# A nanobody against a Flavobacterium Ryr domain

The target was a ryanodine receptor Ryr domain-containing protein from Flavobacterium.

Target sequence: MKKEEIKNYIENQNEIIELVSEQVHNHWMIWAKELLQSEPNISIERRTRWKDECFMDYKDLSEEMKNLDRKFATEIVKTIFKK

Starting nanobody, numbered sequentially like the target: QVQLVESGGGSVQAGGSLRLSCAASGNTFIFYAMGWFRQGPGKEREGVASISTVGGSTYYTDSVKGRFTISQDNAKNTIYLQMNSLKPEDTAMYFCAGDALGPGPPVKVSDYDYWGRGTQVTVSS

Structure prediction before any mutation:
Amino acid sequence: MKKEEIKNYIENQNEIIELVSEQVHNHWMIWAKELLQSEPNISIERRTRWKDECFMDYKDLSEEMKNLDRKFATEIVKTIFKK
Amino acid sequence: QVQLVESGGGSVQAGGSLRLSCAASGNTFIFYAMGWFRQGPGKEREGVASISTVGGSTYYTDSVKGRFTISQDNAKNTIYLQMNSLKPEDTAMYFCAGDALGPGPPVKVSDYDYWGRGTQVTVSS
């Protein structure tokens, strides 16, 4: 197996994970904004943190926030490629 | 089905140590954070410590800072609470909790949606 073929395969998997992570984030934001409207018990601390650190486009998220999305995206991608 | 099971509680003299464990089973990858809460006699349940499942960011309530340490073993889906220099005021039922709502380790009971049954910690003078 050529080294270049392995490198291209890895880069494609990372690109797929990023694309899926963006959609995971977009879906979560829709749900979270509805949750904040419907659930009065969600703490002010959580509401503030989400507005300040999470309610933005995926590309603008910190690496820590992106890594949470990547966790879910990795499981989705694993499921697809296992069968 | 998510299940949280605490262990490691017991009785200890003031100044002693205990280590609590919480084993999570089922669809546990959904958690953004896990944490420890406690409820003393006649008191409301309060947050003790929490940890983000990715990156390991932690929170501690002021009364336990420097004495308690939260940690995680993701390979075993387990969090721990190392409790040192225990005081009678630490006597409580200790609960493991999971947060599947979103990023950031939450600090309030209302921010957690999965709970264990608890393990008793008793600290005698």
């Amino acid at each position: 197996m050529k080294k270049e073929e392995i490198k291209n395969y890895i880069e494609n998997q990372n690109e797929i994970i990023e694309l899926v992570s963006e959609q995971v984030h977009n879906h979560w934001m829709i749900w979270a904004k509805e949750l904040l409207q419907s659930e009065p018990n969600i703490s002010i601390e959580r509401r503030t943190r989400w507005k300040d650190e999470c309610f933005m486009d995926y590309k603008d998220l910190s690496e820590e926030m992106k890594n949470l999305d990547r966790k879910f995206a990795t499981e989705i991608v694993k499921t697809i490629f296992k069968k | 089905q998510v299940q949280l099971v605490e262990s490691g509680g017991g009785s200890v003299q003031a100044g002693g140590s205990l280590r609590l464990s919480c084993a999570a089973s089922g669809n546990t990858f959904i958690f953004y954070a896990m944490g420890w809460f406690r409820q003393g006699p006649g008191k409301e349940r309060e947050g003790v410590a929490s940890i983000s499942t990715v990156g390991g960011s932690t929170y501690y309530t002021d009364s336990v800072k420097g004495r308690f340490t939260i940690s995680q073993d993701n390979a075993k889906n387990t969090i721990y609470l190392q409790m040192n220099s225990l005081k009678p005021e630490d006597t409580a039922m200790y609960f493991c909790a999971g947060d599947a709502l979103g990023p950031g380790p939450p600090v309030k009971v209302s921010d957690y949606d999965y709970w264990g049954r608890g393990t008793q910690v008793t600290v005698s003078s």

All structures and binding effects described here were computed predictions, not laboratory measurements.

## 1. S110->Q

The binder's S110, in CDR3, lay against target loop residue N41 and hydrogen-bonded to its backbone. The S110->Q form was predicted to grip the target more tightly and became the best design so far.

Glutamine gave up that bond and rested against target S43, while binder K108 gained contact with target E45. The longer side chain may have settled this end of CDR3 more comfortably.

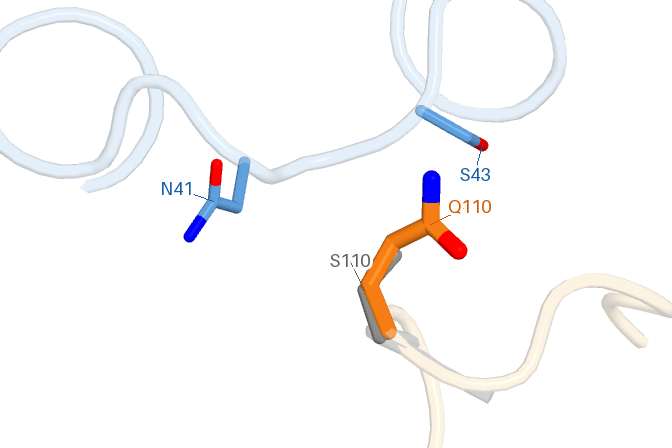
S110->Q near target N41 and S43, with the old side chain gray, the new one orange and target residues blue. Here and below, any dashes link polar atoms that lie close in one sampled model; a bond that most other predictions lack is treated as absent in the text.

## 2. L101->R

In CDR3, the binder's L101 touched target W31, L35 and W50 and made a backbone hydrogen bond to W28. Predicted binding held about steady with L101->R, and the mutation was set aside.

Arginine kept the bond and the tryptophan contacts, trading target L35 for I42. Its long aliphatic stem probably stood in for leucine.

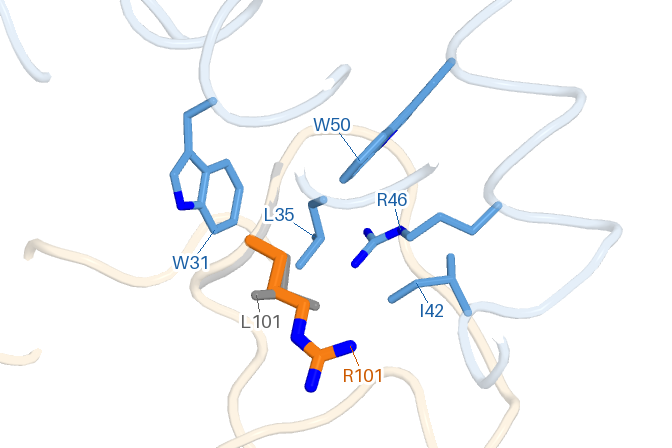
L101->R with target W31, L35, I42, R46 and W50.

## 3. I30->R

The binder's I30, in CDR1, only grazed target F72. With I30->R in place, the binder was expected to bind far worse, and I30 stayed.

The mutant could not be placed reliably on the target. So faint an original contact did not explain the loss, although a positive charge near target K71 may have been unwelcome.

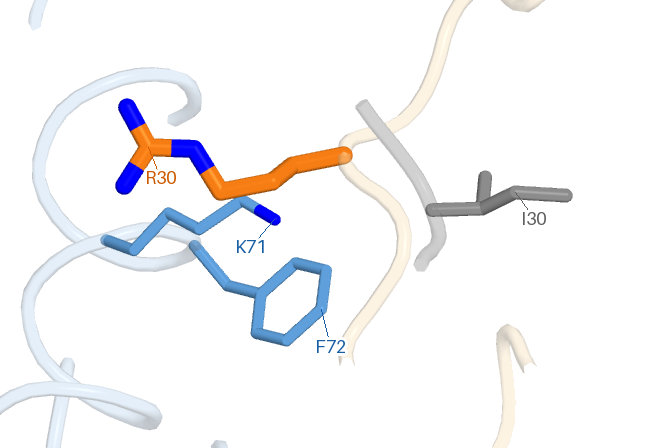
I30->R, overlaid on the earlier pose, with target K71 and F72.

## 4. I30->F + P103->Y

Binder I30 brushed target F72. Binder P103, in CDR3, sat among target W28, C54, M65 and L68, its backbone hydrogen-bonded to R46 and W50. This form was predicted to grip more tightly, and both mutations were carried forward.

F30 still only brushed the target. Y103 kept proline's contacts and reached target H25 and D69, hydrogen-bonding to both, while binder S52 gained a hydrogen bond to target E64. Tyrosine seemed to suit a hydrophobic pocket with polar partners for its hydroxyl, though neither mutation was tested alone.

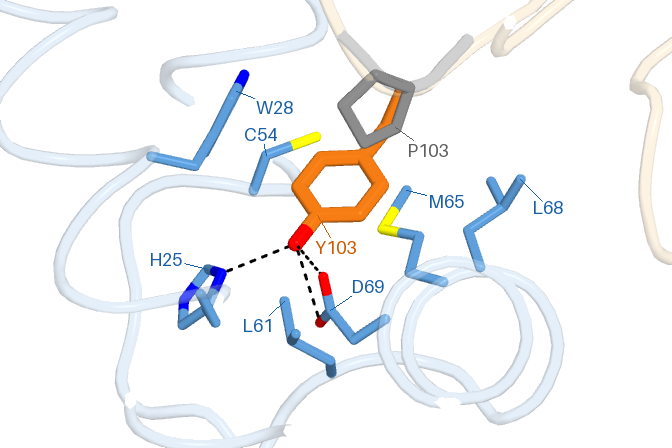
P103->Y with target H25, W28, C54, M65, L68 and D69.

## 5. F29->H + Y103->Q

The binder's F29, in CDR1, lay against target K71, F72 and E75, with a backbone hydrogen bond to K71. Binder Y103 filled the pocket beside target W28. The predicted verdict on the pair was much worse binding, and it was dropped.

No dependable pose emerged. Both replacements were smaller and more polar, so lost hydrophobic contact at either site could have been responsible.

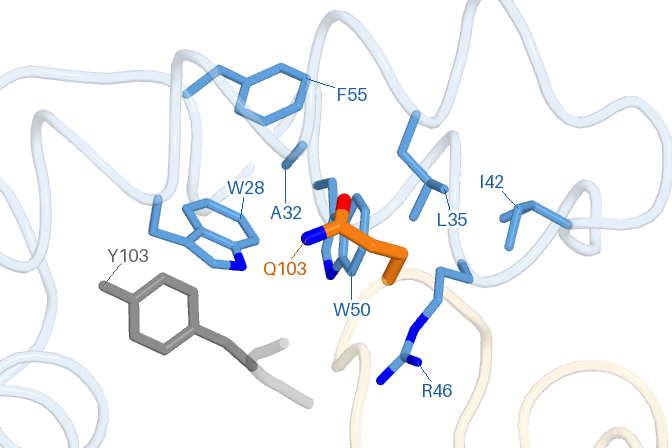
Y103->Q, overlaid on the earlier pose, with target W28, L35, R46 and W50.

## 6. F30->M + Y32->L + P105->E

Binder F30 skimmed target F72, binder Y32 rested on L68 and F72, and binder P105 lightly met R49. With these mutations, the binder was expected to bind far worse, and none was kept.

Its placement became uncertain. Losing the ring of Y32 or the stiffness that proline lent CDR3 might have mattered, but the effects could not be separated.

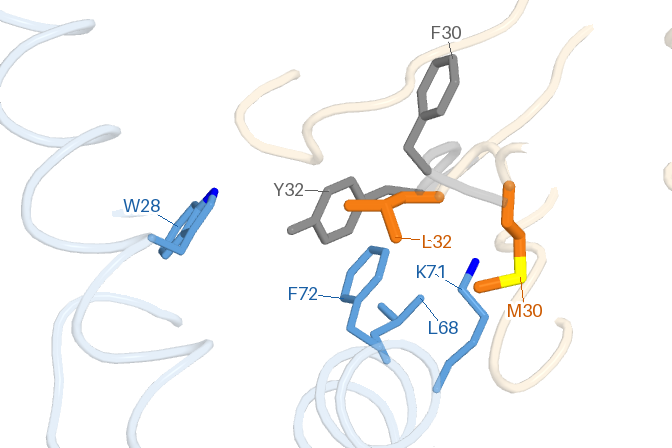
Y32->L + F30->M, overlaid on the earlier pose, with target W28, L68, K71 and F72.

## 7. V54->F

The binder's V54, in CDR2, nestled against N67, L68 and K71 on a target helix. The V54->F form was predicted to grip far less tightly, so valine remained.

Phenylalanine touched target N67 and L68 but not K71, and the bond between binder S52 and target E64 disappeared. The ring was probably too bulky for CDR2 to sit closely against the helix.

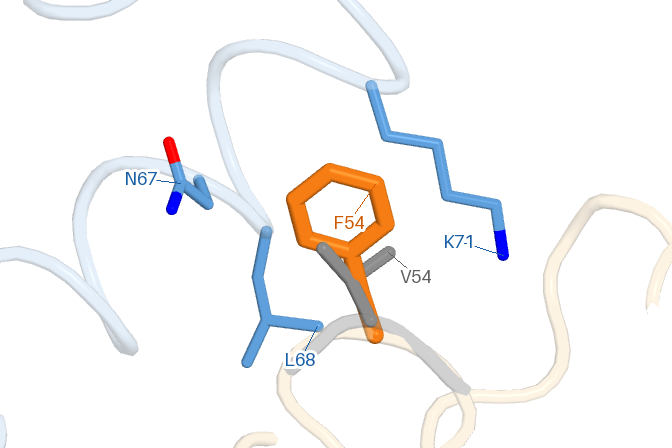
V54->F with target N67, L68 and K71.

## 8. F29->L + Y103->D

Binder F29 covered target K71, F72 and E75, while binder Y103 reached through its pocket to H25 and D69. Predicted binding worsened sharply with this pair, which was discarded.

The model found no convincing arrangement. Aspartate would have brought a negative charge into a largely hydrophobic pocket near target D69, a plausible penalty, though the loss of the F29 ring may also have counted.

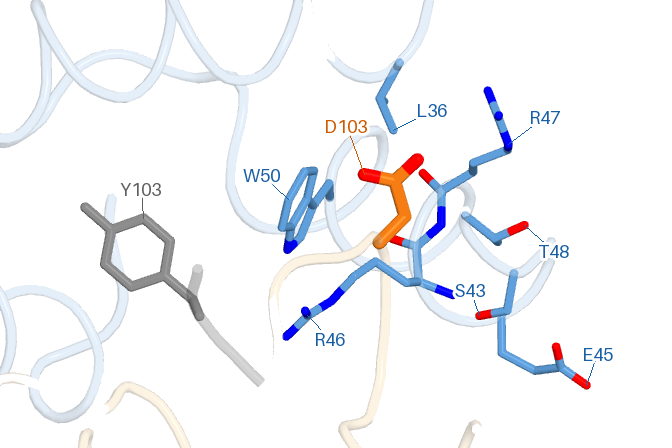
Y103->D, overlaid on the earlier pose, with target S43, E45, R46 and W50.

## 9. T53->A + L101->R + V107->I

The binder's T53, in CDR2, hydrogen-bonded to target K71. Binder L101 touched target W31, L35 and W50, and binder V107, in CDR3, had no lasting target contact. With all three mutations in place, the binder was expected to bind better, and it became the best design so far.

A53 lost the hydrogen bond and just brushed target L68 and K71. R101 kept the tryptophan contacts and the backbone bond to target W28, and I107 made no lasting contact. These contacts did not explain the gain. L101->R alone had been neutral in an earlier design, so the other mutations or the combination may have helped.

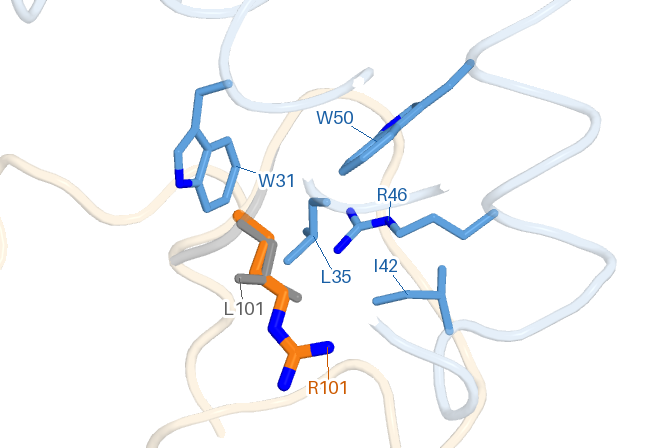
L101->R with target W31, L35, I42, R46 and W50.

## 10. Y103->A + G104->D

Binder Y103 occupied the pocket, and the backbone of binder G104 hydrogen-bonded to target R46 and R49. This form was predicted to grip far less tightly and was not retained.

It had no trustworthy pose. Alanine would have left the pocket mostly empty, and aspartate, despite the nearby arginines, may have distorted a turn that needed glycine.

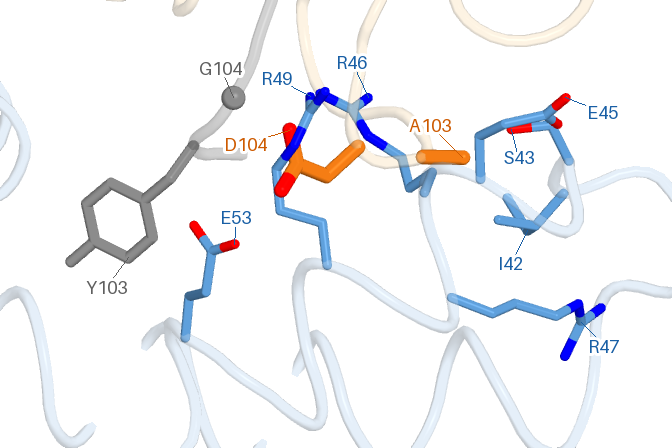
Y103->A + G104->D, overlaid on the earlier pose, with target E45, R46, R49 and E53.

## 11. F29->W

Binder F29 now leaned on target F72 and E75, with its backbone bonded to K71. The predicted verdict on F29->W was essentially unchanged binding, and phenylalanine stayed.

Tryptophan made the same contacts. The site apparently had room for a larger ring but offered it nothing extra.

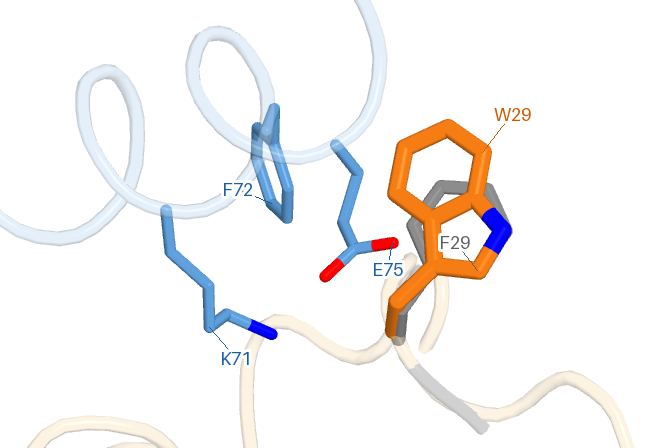
F29->W with target K71, F72 and E75.

## 12. S57->P + D111->E

The binder's S57, in CDR2, hydrogen-bonded to target E64 through both backbone and side chain. Binder D111, in CDR3, did likewise with the backbone and side chain of target S43 and touched R46. With this pair in place, the binder was expected to bind far worse, and both were rejected.

Proline, lacking an amide hydrogen and a hydroxyl, merely touched target E64. E111 gained a salt bridge to target R46 but lost the bond to the S43 backbone. Binder K108 also lost its contacts with target S43 and E45, including a salt bridge to E45. The new charge pair apparently could not offset these losses.

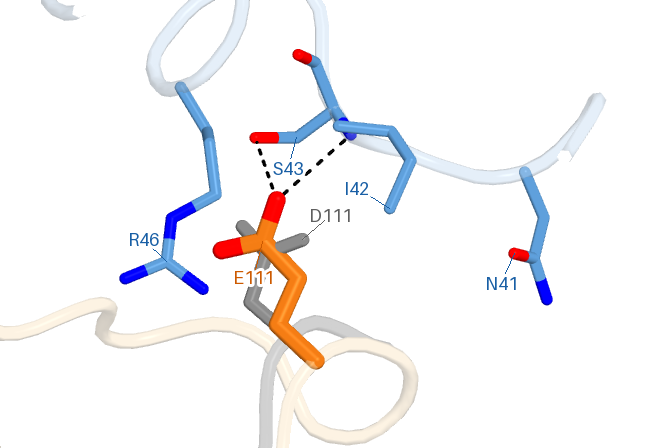
D111->E with target N41, I42, S43 and R46.

## 13. F30->S + V54->I

Binder F30 lay at the fringe of target F72, and binder V54 touched N67 and L68. This form was predicted to grip much less tightly and was left behind.

The new residues made the same contacts, yet the pose shifted. Binder G102 and Y103 lost their backbone bonds to target R46, and Y103 also lost its bond to W50. Extra bulk at binder position 54 would fit the V54->F result, but serine could equally have unsettled CDR1.

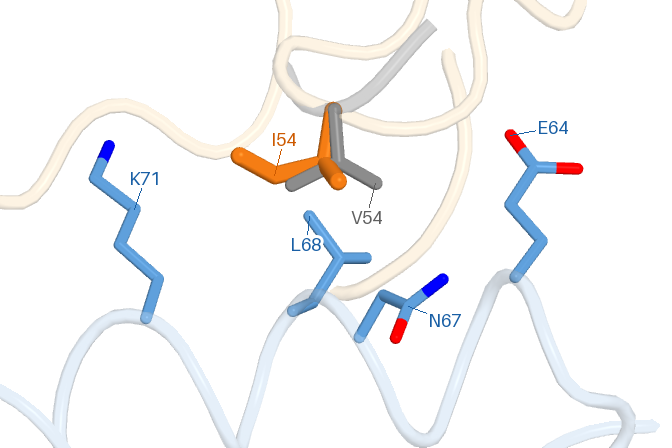
V54->I with target E64, N67, L68 and K71.

## 14. F31->D + G102->Q

Binder F31, in CDR1, and G102, in CDR3, made backbone hydrogen bonds to target K71 and R46, respectively. Predicted binding fell steeply with the pair, and neither was adopted.

No reliable complex was modelled. Even a backbone bond depends on loop shape, which removing a ring or adding a side chain to glycine could have altered.

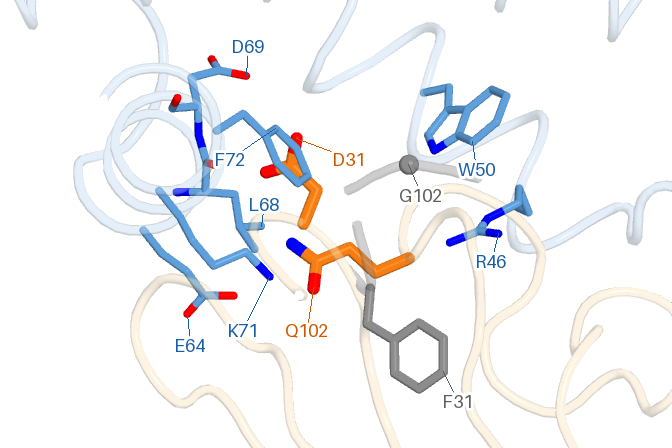
G102->Q + F31->D, overlaid on the earlier pose, with target R46, W50, K71 and F72.

## 15. S52->M + G55->A + G102->N

In CDR2, binder S52 hydrogen-bonded to target E64, which binder G55 grazed. Binder G102 held target R46 through its backbone. With these mutations, the binder was expected to bind far worse, and the best design so far stood.

The pose was left in doubt. Methionine could not replace serine's hydroxyl, and either glycine replacement might have strained its loop.

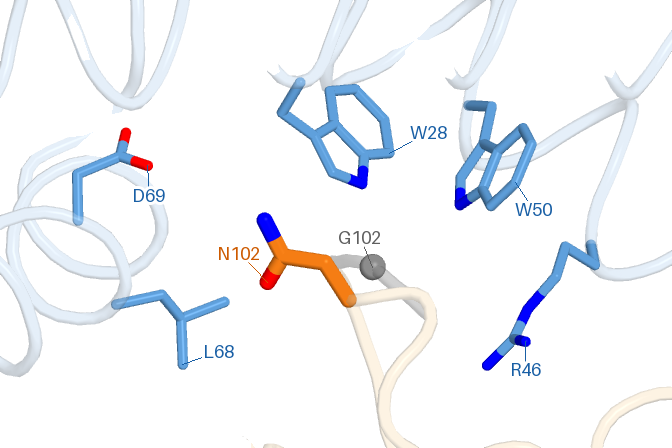
G102->N with target W28, R46, W50, L68 and D69.

## 16. G56->H + D111->H

Binder G56, in CDR2, made glancing contact with target E64, while binder D111 bonded to S43 and lay against R46. This form was predicted to grip far less tightly and was passed over.

It could not be positioned with confidence. Histidine may have crowded CDR2 or failed to replace a carboxylate well suited to target S43 and R46.

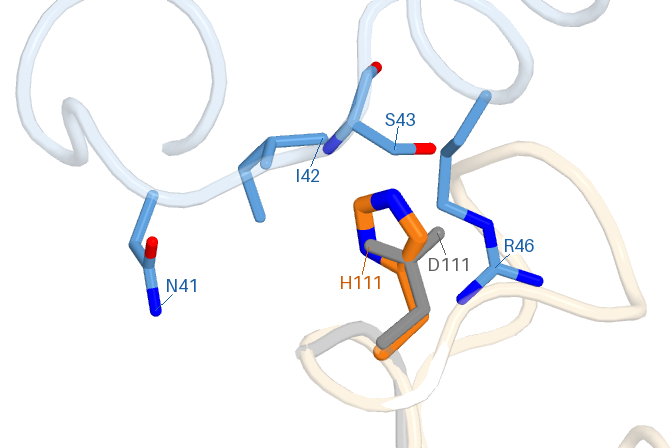
D111->H, overlaid on the earlier pose, with target N41, I42, S43 and R46.

## 17. F30->W + Y32->E + G102->I

Binder F30 brushed target F72, binder Y32 covered L68 and F72, and the backbone of binder G102 bonded to R46. The predicted verdict was far weaker binding, and the mutations were discarded.

No credible pose was found. A charge facing a hydrophobic patch and a branched residue in a tight turn were both plausible causes.

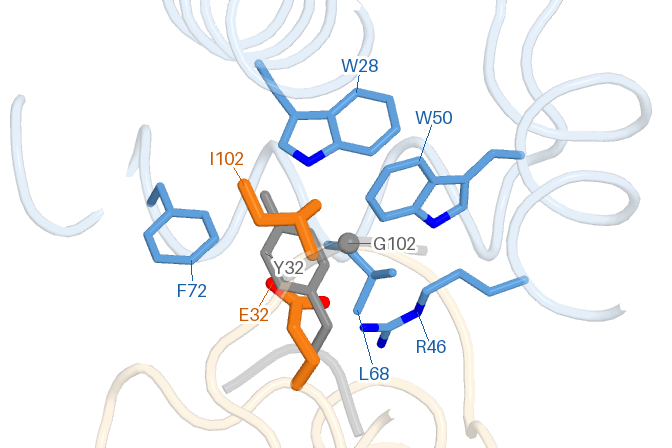
G102->I + Y32->E with target W28, R46, W50, L68 and F72.

## What the predictions favored

The best design overall was mutant 9, predicted to bind far better than the start. It carried I30->F + T53->A + L101->R + P103->Y + V107->I + S110->Q, and its interface was modelled with confidence.

Final sequence: QVQLVESGGGSVQAGGSLRLSCAASGNTFFFYAMGWFRQGPGKEREGVASISAVGGSTYYTDSVKGRFTISQDNAKNTIYLQMNSLKPEDTAMYFCAGDARGYGPPIKVQDYDYWGRGTQVTVSS

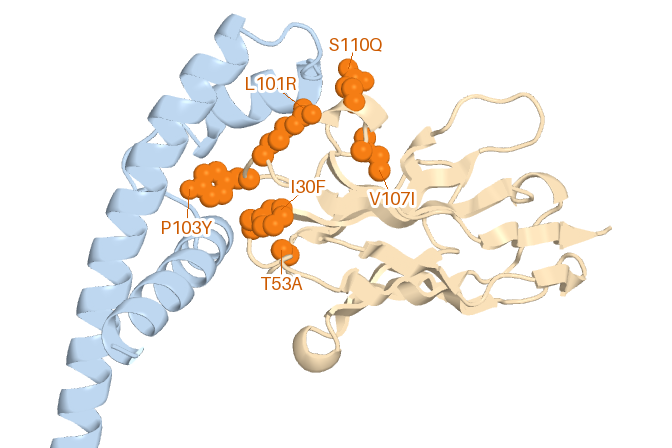
The final complex, with the target pale blue, the binder pale orange and side chains that differ from the start as orange spheres.

The predictions favored a CDR3 with tyrosine at 103, filling the target's W28 pocket and bonding to H25 and D69. Flanking glycines at 102 and 104 offered backbone bonds to target R46, and binder position 101 accepted leucine or arginine against the target's tryptophans. Binder D99 and K108 paired with target R46 and E45, while Q110 and the short carboxylate of D111 suited the target's loop at S43.

Along the target helix from E64 to E75, the favored binder had aromatic residues at 29 and 32, a compact valine at 54, and serines at 52 and 57 to bond with E64.

The changes to avoid were arginine at binder position 30 and a bulky ring at 54. Replacing Y103, Y32, G102 or D111 also accompanied large predicted losses, although always alongside other mutations, so those warnings were less certain.